Student: What are we starting from, and how does it sit?

Tutor: An antibody Fv facing the carrier domain of nonribosomal peptide synthetase 5 from Aspergillus fumigatus. Every structure and binding effect here comes from computation, not measurement.

Student: These are the sequences.

Target: DLETDTQRVLAVIWADMLGRDLNQTPISPSDRFFELGGHSLLQIKVAQAISKRWNIRPLPLKQVIRHHSLQDLSLAIDELV

Starting design: VH: QVQLVQSGAEVKKPGSSVKVSCKASGGSIIDNVISWVRQAPGQGLEWMGWISGEFDLTNYAQKFQGRVIITADESSNTAYMELNSLKSEDTAVYYCAKISFLSSPTDSYSLAVVMDIWGQGTMVTVSS VL: DIVLTQTPLSLPVSLGDQASISCRSSQSLLDSNGNTYLHWYLQKPGQSPKLLIYKVSNRYSGVPDRFSGSGSGTDFTLKISRVEAEDLGVYFCSQLSHSGSFTFGAGTKLELK

Folding the sequences together gives this model.
Amino acid sequence: DLETDTQRVLAVIWADMLGRDLNQTPISPSDRFFELGGHSLLQIKVAQAISKRWNIRPLPLKQVIRHHSLQDLSLAIDELV
Amino acid sequence: QVQLVQSGAEVKKPGSSVKVSCKASGGSIIDNVISWVRQAPGQGLEWMGWISGEFDLTNYAQKFQGRVIITADESSNTAYMELNSLKSEDTAVYYCAKISFLSSPTDSYSLAVVMDIWGQGTMVTVSS
Amino acid sequence: DIVLTQTPLSLPVSLGDQASISCRSSQSLLDSNGNTYLHWYLQKPGQSPKLLIYKVSNRYSGVPDRFSGSGSGTDFTLKISRVEAEDLGVYFCSQLSHSGSFTFGAGTKLELK
Repeated sequence: DLETDTQRVLAVIWADMLGRDLNQTPISPSDRFFELGGHSLLQIKVAQAISKRWNIRPLPLKQVIRHHSLQDLSLAIDELV
Repeated sequence: QVQLVQSGAEVKKPGSSVKVSCKASGGSIIDNVISWVRQAPGQGLEWMGWISGEFDLTNYAQKFQGRVIITADESSNTAYMELNSLKSEDTAVYYCAKISFLSSPTDSYSLAVVMDIWGQGTMVTVSS
Repeated sequence: DIVLTQTPLSLPVSLGDQASISCRSSQSLLDSNGNTYLHWYLQKPGQSPKLLIYKVSNRYSGVPDRFSGSGSGTDFTLKISRVEAEDLGVYFCSQLSHSGSFTFGAGTKLELK
């Protein structure tokens, strides 16, 4: 189960990018973006969504590229806010 | 809507380099992901690479890694593809294309990644 | 790496015919979210390629309804219910790999008999 509010919001962002129904197929904290069907072009869209949601500047593409699991990226977001 | 206009045809000698330009209008080159695709005479489409100028991020097809350099210049609103160490096999029409993220009518969350706006193509001929 | 195989390579038709073009992938294109990202492009003689169909069956803006796409898994089909002169050219199927690389089938040339 998702453990933090950042994880829950990020899971929605990922699901929107991946075309995933969280009610049918939830996302776990240890899930990795590429394992769920993500790819490098979608990482750009994820970084844009994160920036908009948490008002993070500059756009956090490095964090998205570096942190592959939901929980690791969520921690990276928390460090930036 | 973005439009892409490419530089004119070029004739090159083996071992030289070519730099093809792709100028955007109706939108910003740096705000878009620009892809390069080539087509040898009578052949199919071969993807070469893409650039996101906003994030200074490139991805090159393995076949062209080390020979291709893709750049984007915000001030001229132009993307460039440079192919080095040219061979006769590099004779082709070179296209730039805008990558778009499209939702479907039945699933607005599922984003297709496509090339929907293409430049007119640039013929590059490599001959002795 | 995923290989897309198109058949036939050349498809001679008369205007008004129904046409059917096949694309077969070396691996299933169905992802774990239930989505399939197989696309079709048309390159008319002397022109740049143009997007025709995305995500198997969705017509891009301005594409006539005589074009339809179908398929699942590894087998995909583009159909033209009544071929018109403007439909002549080379059709390519395409997909985007996990690494962000695009791949294309070799093309199917739709041409007059």

Tutor: Numbering is sequential along each chain. H: and L: mark the binder's heavy and light chains; unprefixed residues are the target's. H:Val33, H:Trp50, H:Ile99, H:Phe101 and L:Phe102 surround Leu41, on a target helix. H:Phe55 and H:Leu57 cover Ile44, while L:Asn33 and L:Asn35 hydrogen-bond to the backbone around Leu18.

Student: L:Ser99 in CDR-L3 grazes Ser40. How does L:S99F alter the interaction?

Tutor: The predicted interaction is essentially unaltered, so the incumbent, our best design so far, stays. The ring also only grazes Ser40, apparently finding nothing to cover.

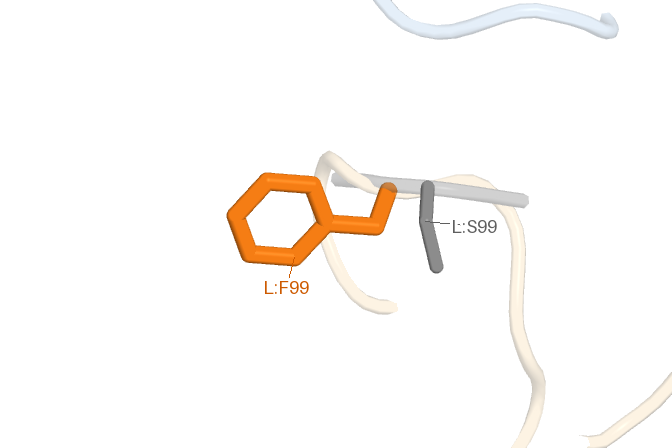
L:S99F, with no target residue near enough to draw; close-ups show old side chains gray, new ones orange and target residues blue. Here and below, any dashes link polar atoms that lie close in one sampled model; the text counts only contacts that most of the models share.

Student: Nearby L:Ser101 has no lasting target contact. Would you keep L:S101A or drop it?

Tutor: Either way; predicted binding hardly shifts, and the incumbent stands. Alanine makes no contact either, so the hydroxyl seems dispensable.

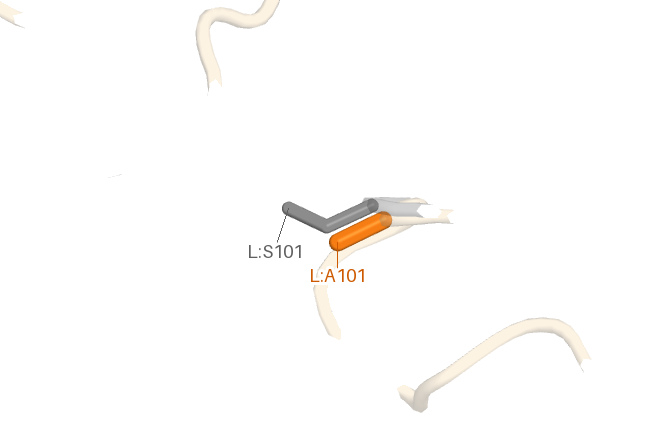
L:S101A, with no target residue within drawing range.

Student: H:Val33 in CDR-H1 touches Leu41, and L:His98 skims Phe34 and Gly38 through Ser40. What do H:V33I and L:H98Q together do to affinity?

Tutor: They raise predicted affinity, and both carry forward. The larger isoleucine reaches Ile44 too, while glutamine hydrogen-bonds to the backbone of Phe34 and Gly38. H:Glu54 also gains a bond to Gln48. Either mutation could be responsible.

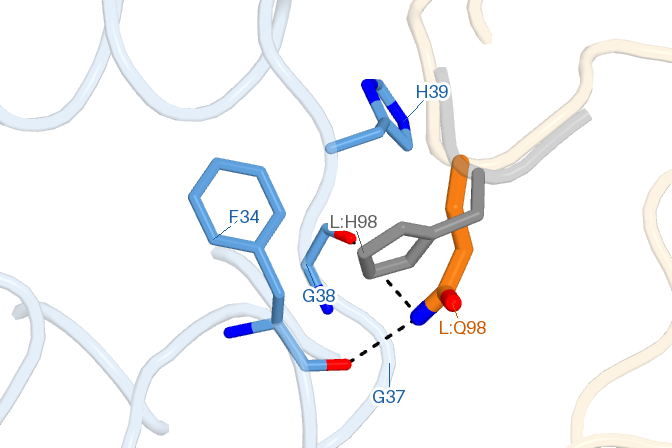
L:H98Q beside Phe34, Gly37, Gly38 and His39.

Student: H:Phe101 in CDR-H3 lies against Leu41, Leu42 and Lys45. True or false: with H:F101Y, the binder falls behind the incumbent.

Tutor: False; it is predicted to bind better and becomes the incumbent. The ring stays against Leu41 and Lys45, and its hydroxyl bonds to Leu41's backbone. That anchor probably outweighs L:Gln98 losing its Gly38 bond.

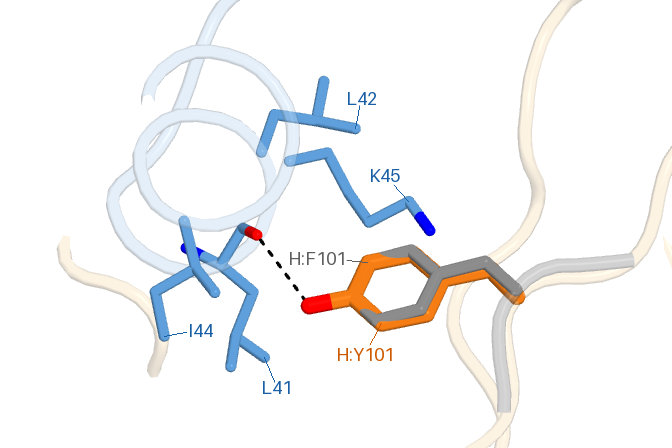
H:F101Y with Leu41, Leu42, Ile44 and Lys45.

Student: H:Tyr101 now holds that bond, while H:Tyr109 brushes Asp16 and Gly19. Would ordering H:Y101F with H:Y109M give me a better binder?

Tutor: No, a worse one by prediction. Methionine remains peripheral, and phenylalanine keeps the ring contacts without the Leu41 bond. Given the previous variant, I suspect the missing hydroxyl, though methionine may contribute.

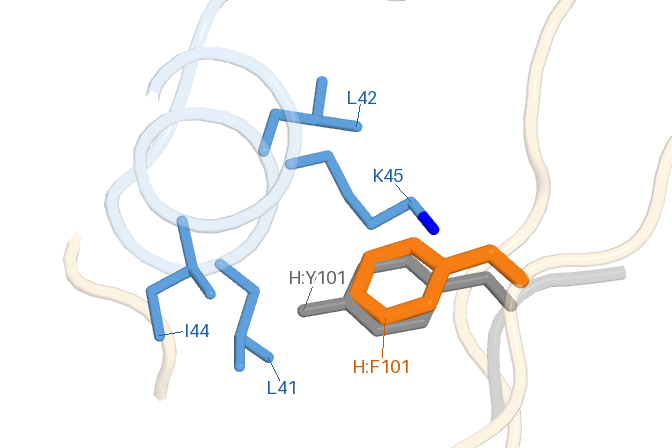
H:Y101F alongside Leu41, Leu42, Ile44 and Lys45.

Student: L:Asp31 in CDR-L1 has no consistent target contact. How does L:D31N change the interaction?

Tutor: The modelled strength is about the same, so it isn't adopted. The asparagine and L:Ser32 bond to Gly37's backbone, but L:Asn33 lets go of Arg20 and Leu36. Gains and losses seem to cancel.

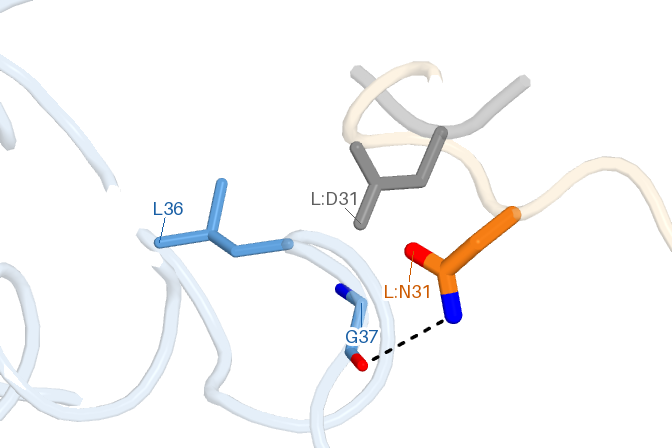
L:D31N near Leu36 and Gly37.

Student: Back to L:Ser99, at the edge of Ser40. Keep or drop L:S99H?

Tutor: Either; predicted binding stays level, and serine remains. The histidine's backbone bonds to Ser40, while L:Gln98 loses its Phe34 bond, plausibly an even trade.

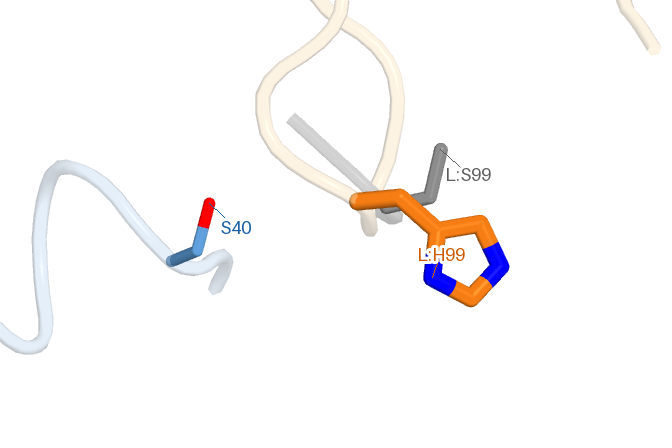
L:S99H next to Ser40.

Student: H:Ile99 in CDR-H3 rests against Leu41. What does H:I99T do to affinity?

Tutor: It reduces predicted affinity. Threonine no longer reliably touches the target. Being smaller and polar, it probably leaves a gap in the hydrophobic pocket around Leu41.

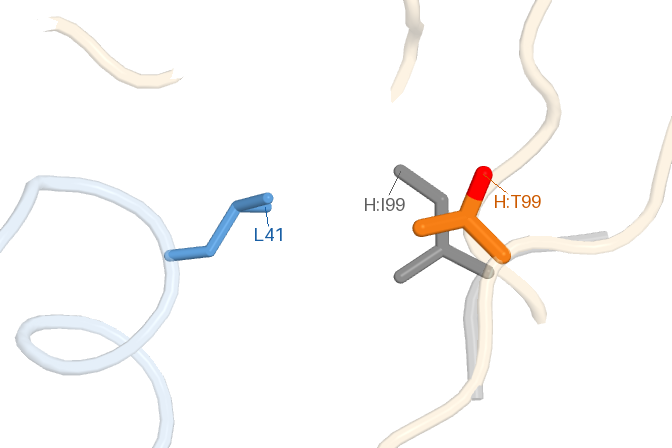
H:I99T with Leu41.

Student: H:Ser110, further along that loop, skims Leu18 and Gly19. True or false: H:S110D binds less well than the incumbent.

Tutor: True, as modelled. Aspartate makes only glancing contact with Asp16, Met17 and Gly19. Repulsion from Asp16 is a plausible cause, and extra backbone bonds from L:Gln98 don't compensate.

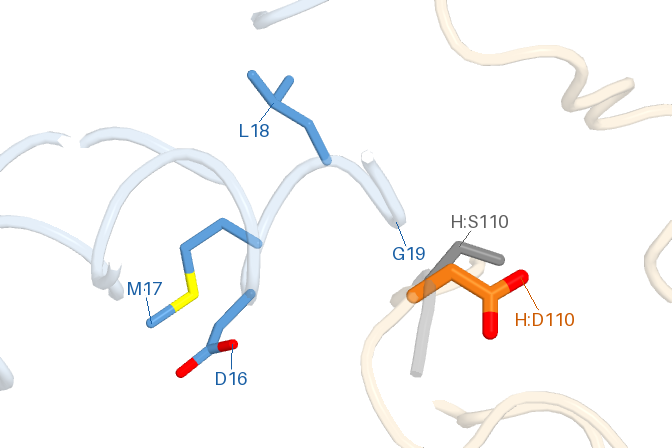
H:S110D beside Asp16, Met17, Leu18 and Gly19.

Student: H:Ser52 in CDR-H2 grazes Ile44, and H:Tyr101 holds Leu41 and Lys45. Would H:S52H with H:Y101N be a better binder to order?

Tutor: No, it is predicted to be far worse. The pose is too uncertain to read contacts from. Asparagine may leave the helix uncovered, or histidine may crowd Ile44; this pair can't distinguish them.

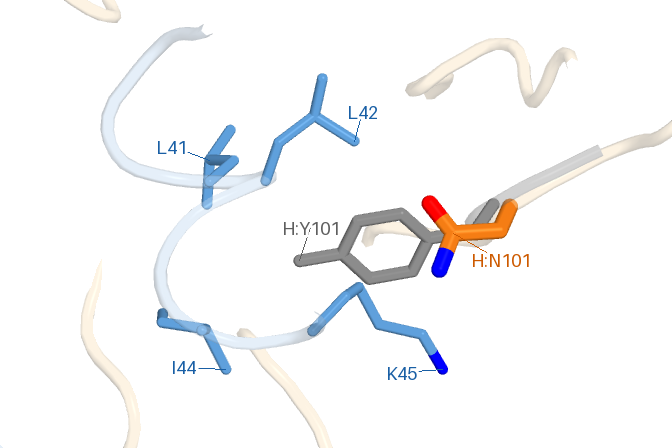
H:Y101N laid onto the earlier design's pose, with Leu41, Leu42, Ile44 and Lys45.

Student: Returning to H:Ser110, just beside Leu18 and Gly19, how does H:S110V affect the interaction?

Tutor: Its computed strength barely moves, so serine stays. Valine meets Met17, Leu42 and Lys45 and makes a backbone bond with Asp16, but H:Leu111 loses Leu42. One hydrophobic neighbor seems to replace another.

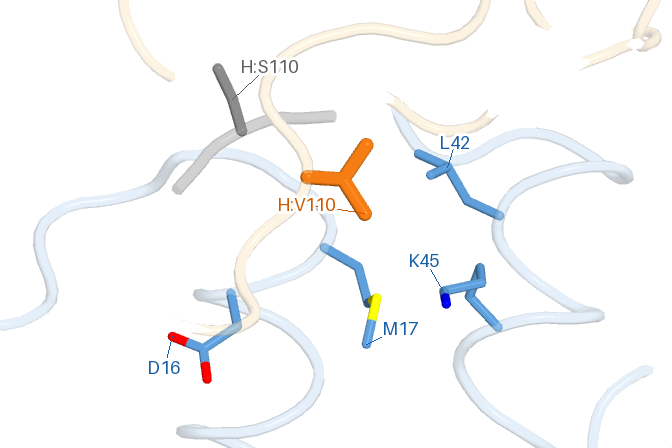
H:S110V with Asp16, Met17, Leu42 and Lys45, the old binder laid onto the new pose.

Student: H:Tyr109 brushes Asp16 and Gly19, and L:Gln98 bonds to Phe34's backbone. Keep or drop H:Y109F with L:Q98R?

Tutor: Either way; expected binding is comparable, and the incumbent holds. Phenylalanine settles against Gly19 with a backbone bond. Arginine preserves the Phe34 bond, suggesting that another long hydrogen-bond donor can serve there.

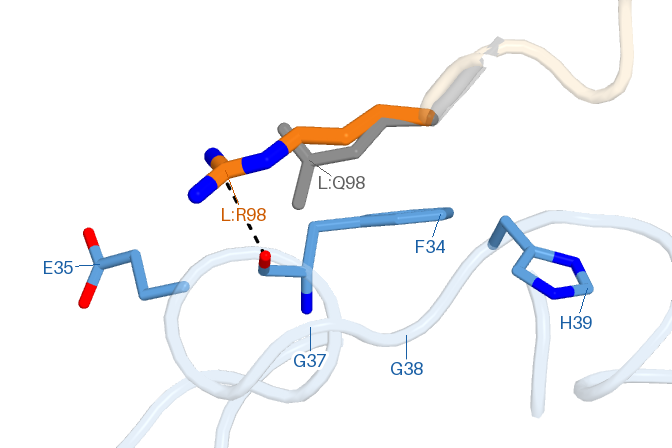
L:Q98R with Phe34, Glu35, Gly37, Gly38 and His39.

Student: L:Asn35 in CDR-L1 bonds to the backbone of Leu18 and Gly19. What does L:N35S do to affinity?

Tutor: Predicted affinity falls sharply. Serine loses those bonds, probably because it is too short, and L:Asn33 releases Arg20 and Leu36. L:Asn33 does the same with L:D31N at no net cost, which points to L:Asn35's own bonds as important.

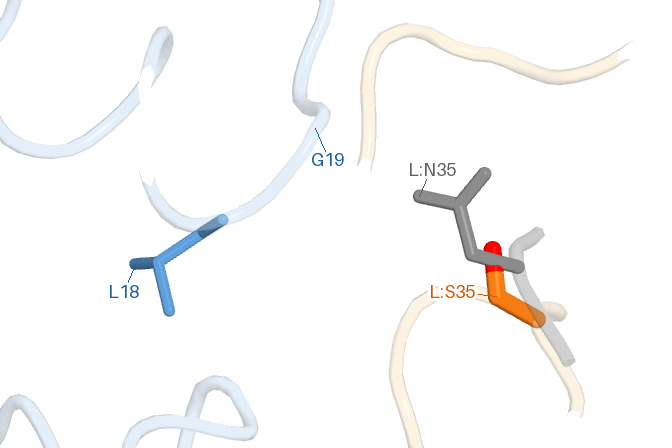
L:N35S near Leu18 and Gly19.

Student: In the same loop, L:Ser32 lightly touches Arg20, Glu35 and Leu36. True or false: L:S32P weakens binding.

Tutor: False; predicted binding improves, making this the incumbent. Proline nestles against Leu36 and Gly37, and L:Gln98 gains backbone bonds with Gly38 and Ser40. Those bonds also appear in weaker variants, so proline's fit, or its stiffening of the loop, is the likelier reason.

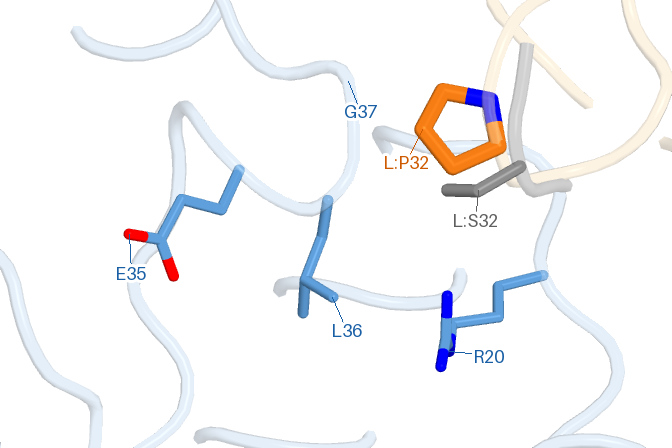
L:S32P with Arg20, Glu35, Leu36 and Gly37.

Student: H:Tyr109 still just skims Asp16 and Gly19. Would ordering H:Y109R get me a better binder?

Tutor: No, an equivalent one by prediction, so tyrosine stays. Arginine bonds to the backbone of Gly19 and Arg20. The contacts don't explain why that brings no gain.

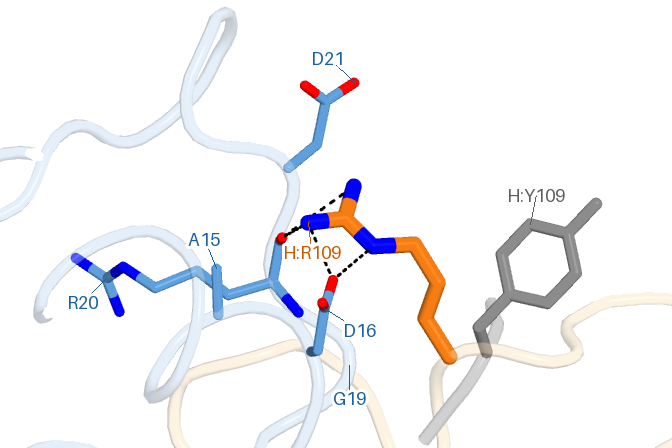
H:Y109R beside Asp16, Gly19, Arg20 and Asp21.

Student: H:Tyr101 bonds to Leu41 and also contacts Leu42 and Lys45, while L:Gly100 grazes Ser40. How do H:Y101D and L:G100E together alter the interaction?

Tutor: The predicted interaction is greatly diminished, and no reliable pose emerges. Trading a ring for a charge beside leucines is probably costly, but losing the flexible glycine could also hurt.

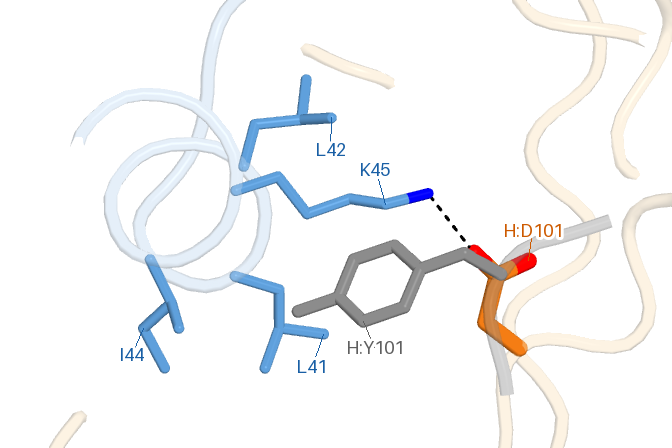
H:Y101D with Leu41, Leu42, Ile44 and Lys45.

Student: L:Pro32 sits against Leu36 and Gly37, and L:Leu96 in CDR-L3 against His39 and Leu41. Keep or drop L:P32L with L:L96G?

Tutor: Drop it; predicted binding suffers. The new leucine touches Leu36 but not Gly37, and glycine loses both contacts. H:Trp50 also leaves Ile44, and H:Glu54 loses Gln48 and Leu59. A hole beside Leu41 could explain the decline, though neither mutation is isolated.

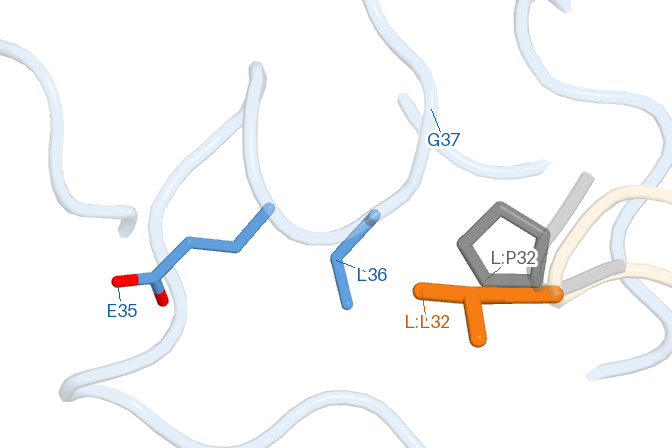
L:P32L near Glu35, Leu36 and Gly37.

Student: H:Asp107 in CDR-H3 has no persistent target contact, and L:Tyr37 in CDR-L1 brushes Leu18. What do H:D107L and L:Y37E do to affinity?

Tutor: They leave predicted affinity about where it is and aren't adopted. Leucine finds no partner, glutamate only skims His39, and small gains and losses elsewhere seem to balance.

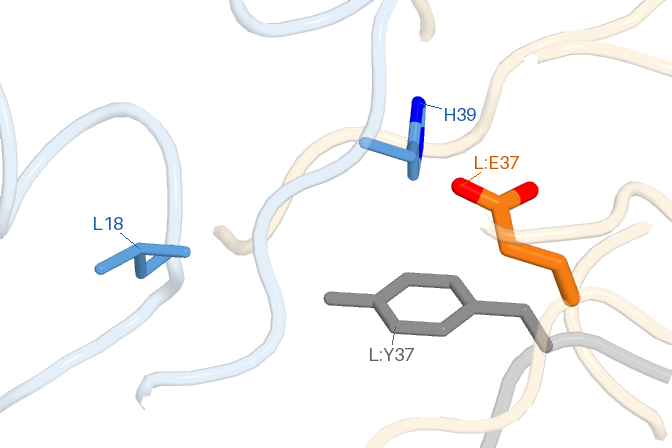
L:Y37E with Leu18 and His39.

Student: Which design comes out best overall?

Tutor: The one carrying H:V33I, H:F101Y, L:S32P and L:H98Q. It is predicted to bind far better than the start, with a confidently modelled interface.

Final design: VH: QVQLVQSGAEVKKPGSSVKVSCKASGGSIIDNIISWVRQAPGQGLEWMGWISGEFDLTNYAQKFQGRVIITADESSNTAYMELNSLKSEDTAVYYCAKISYLSSPTDSYSLAVVMDIWGQGTMVTVSS VL: DIVLTQTPLSLPVSLGDQASISCRSSQSLLDPNGNTYLHWYLQKPGQSPKLLIYKVSNRYSGVPDRFSGSGSGTDFTLKISRVEAEDLGVYFCSQLSQSGSFTFGAGTKLELK

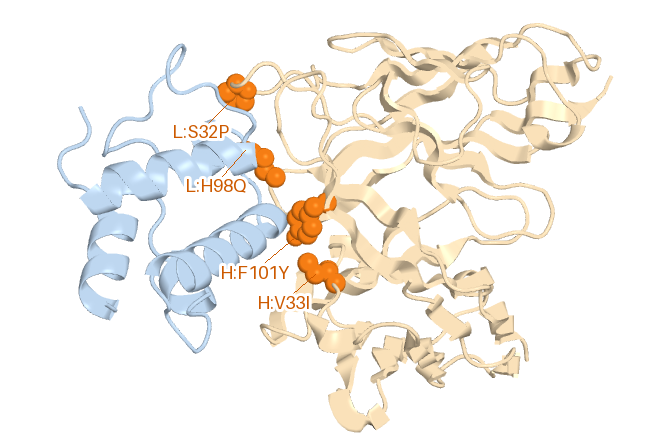
The whole final complex, target pale blue and binder pale orange, with side chains that differ from the start as orange spheres.

Student: So what does this target want from a binder?

Tutor: The predictions favor a hydrophobic enclosure for Leu41 and Ile44, built from H:Ile33, H:Trp50, H:Ile99, L:Leu96 and L:Phe102, with H:Phe55 and H:Leu57 extending the cover over Ile44. At H:101 they favor tyrosine, combining a ring against the helix with a backbone hydrogen bond.

Along the target's exposed backbone, they favor polar side chains with enough reach: L:Asn35 toward Leu18, supported by L:Asn33, and a long donor such as L:Gln98 toward Phe34. Proline suits L:32, against Leu36 and Gly37.

The mutations tried at L:31, L:99 and L:101 make little predicted difference, as does arginine at H:109, so extra hydrogen bonds don't guarantee a gain. The predictions argue against shortening L:Asn35, putting an acid at H:110 near Asp16, and using small or polar replacements around Leu41, although the evidence against them at L:96 and H:101 comes from paired mutations.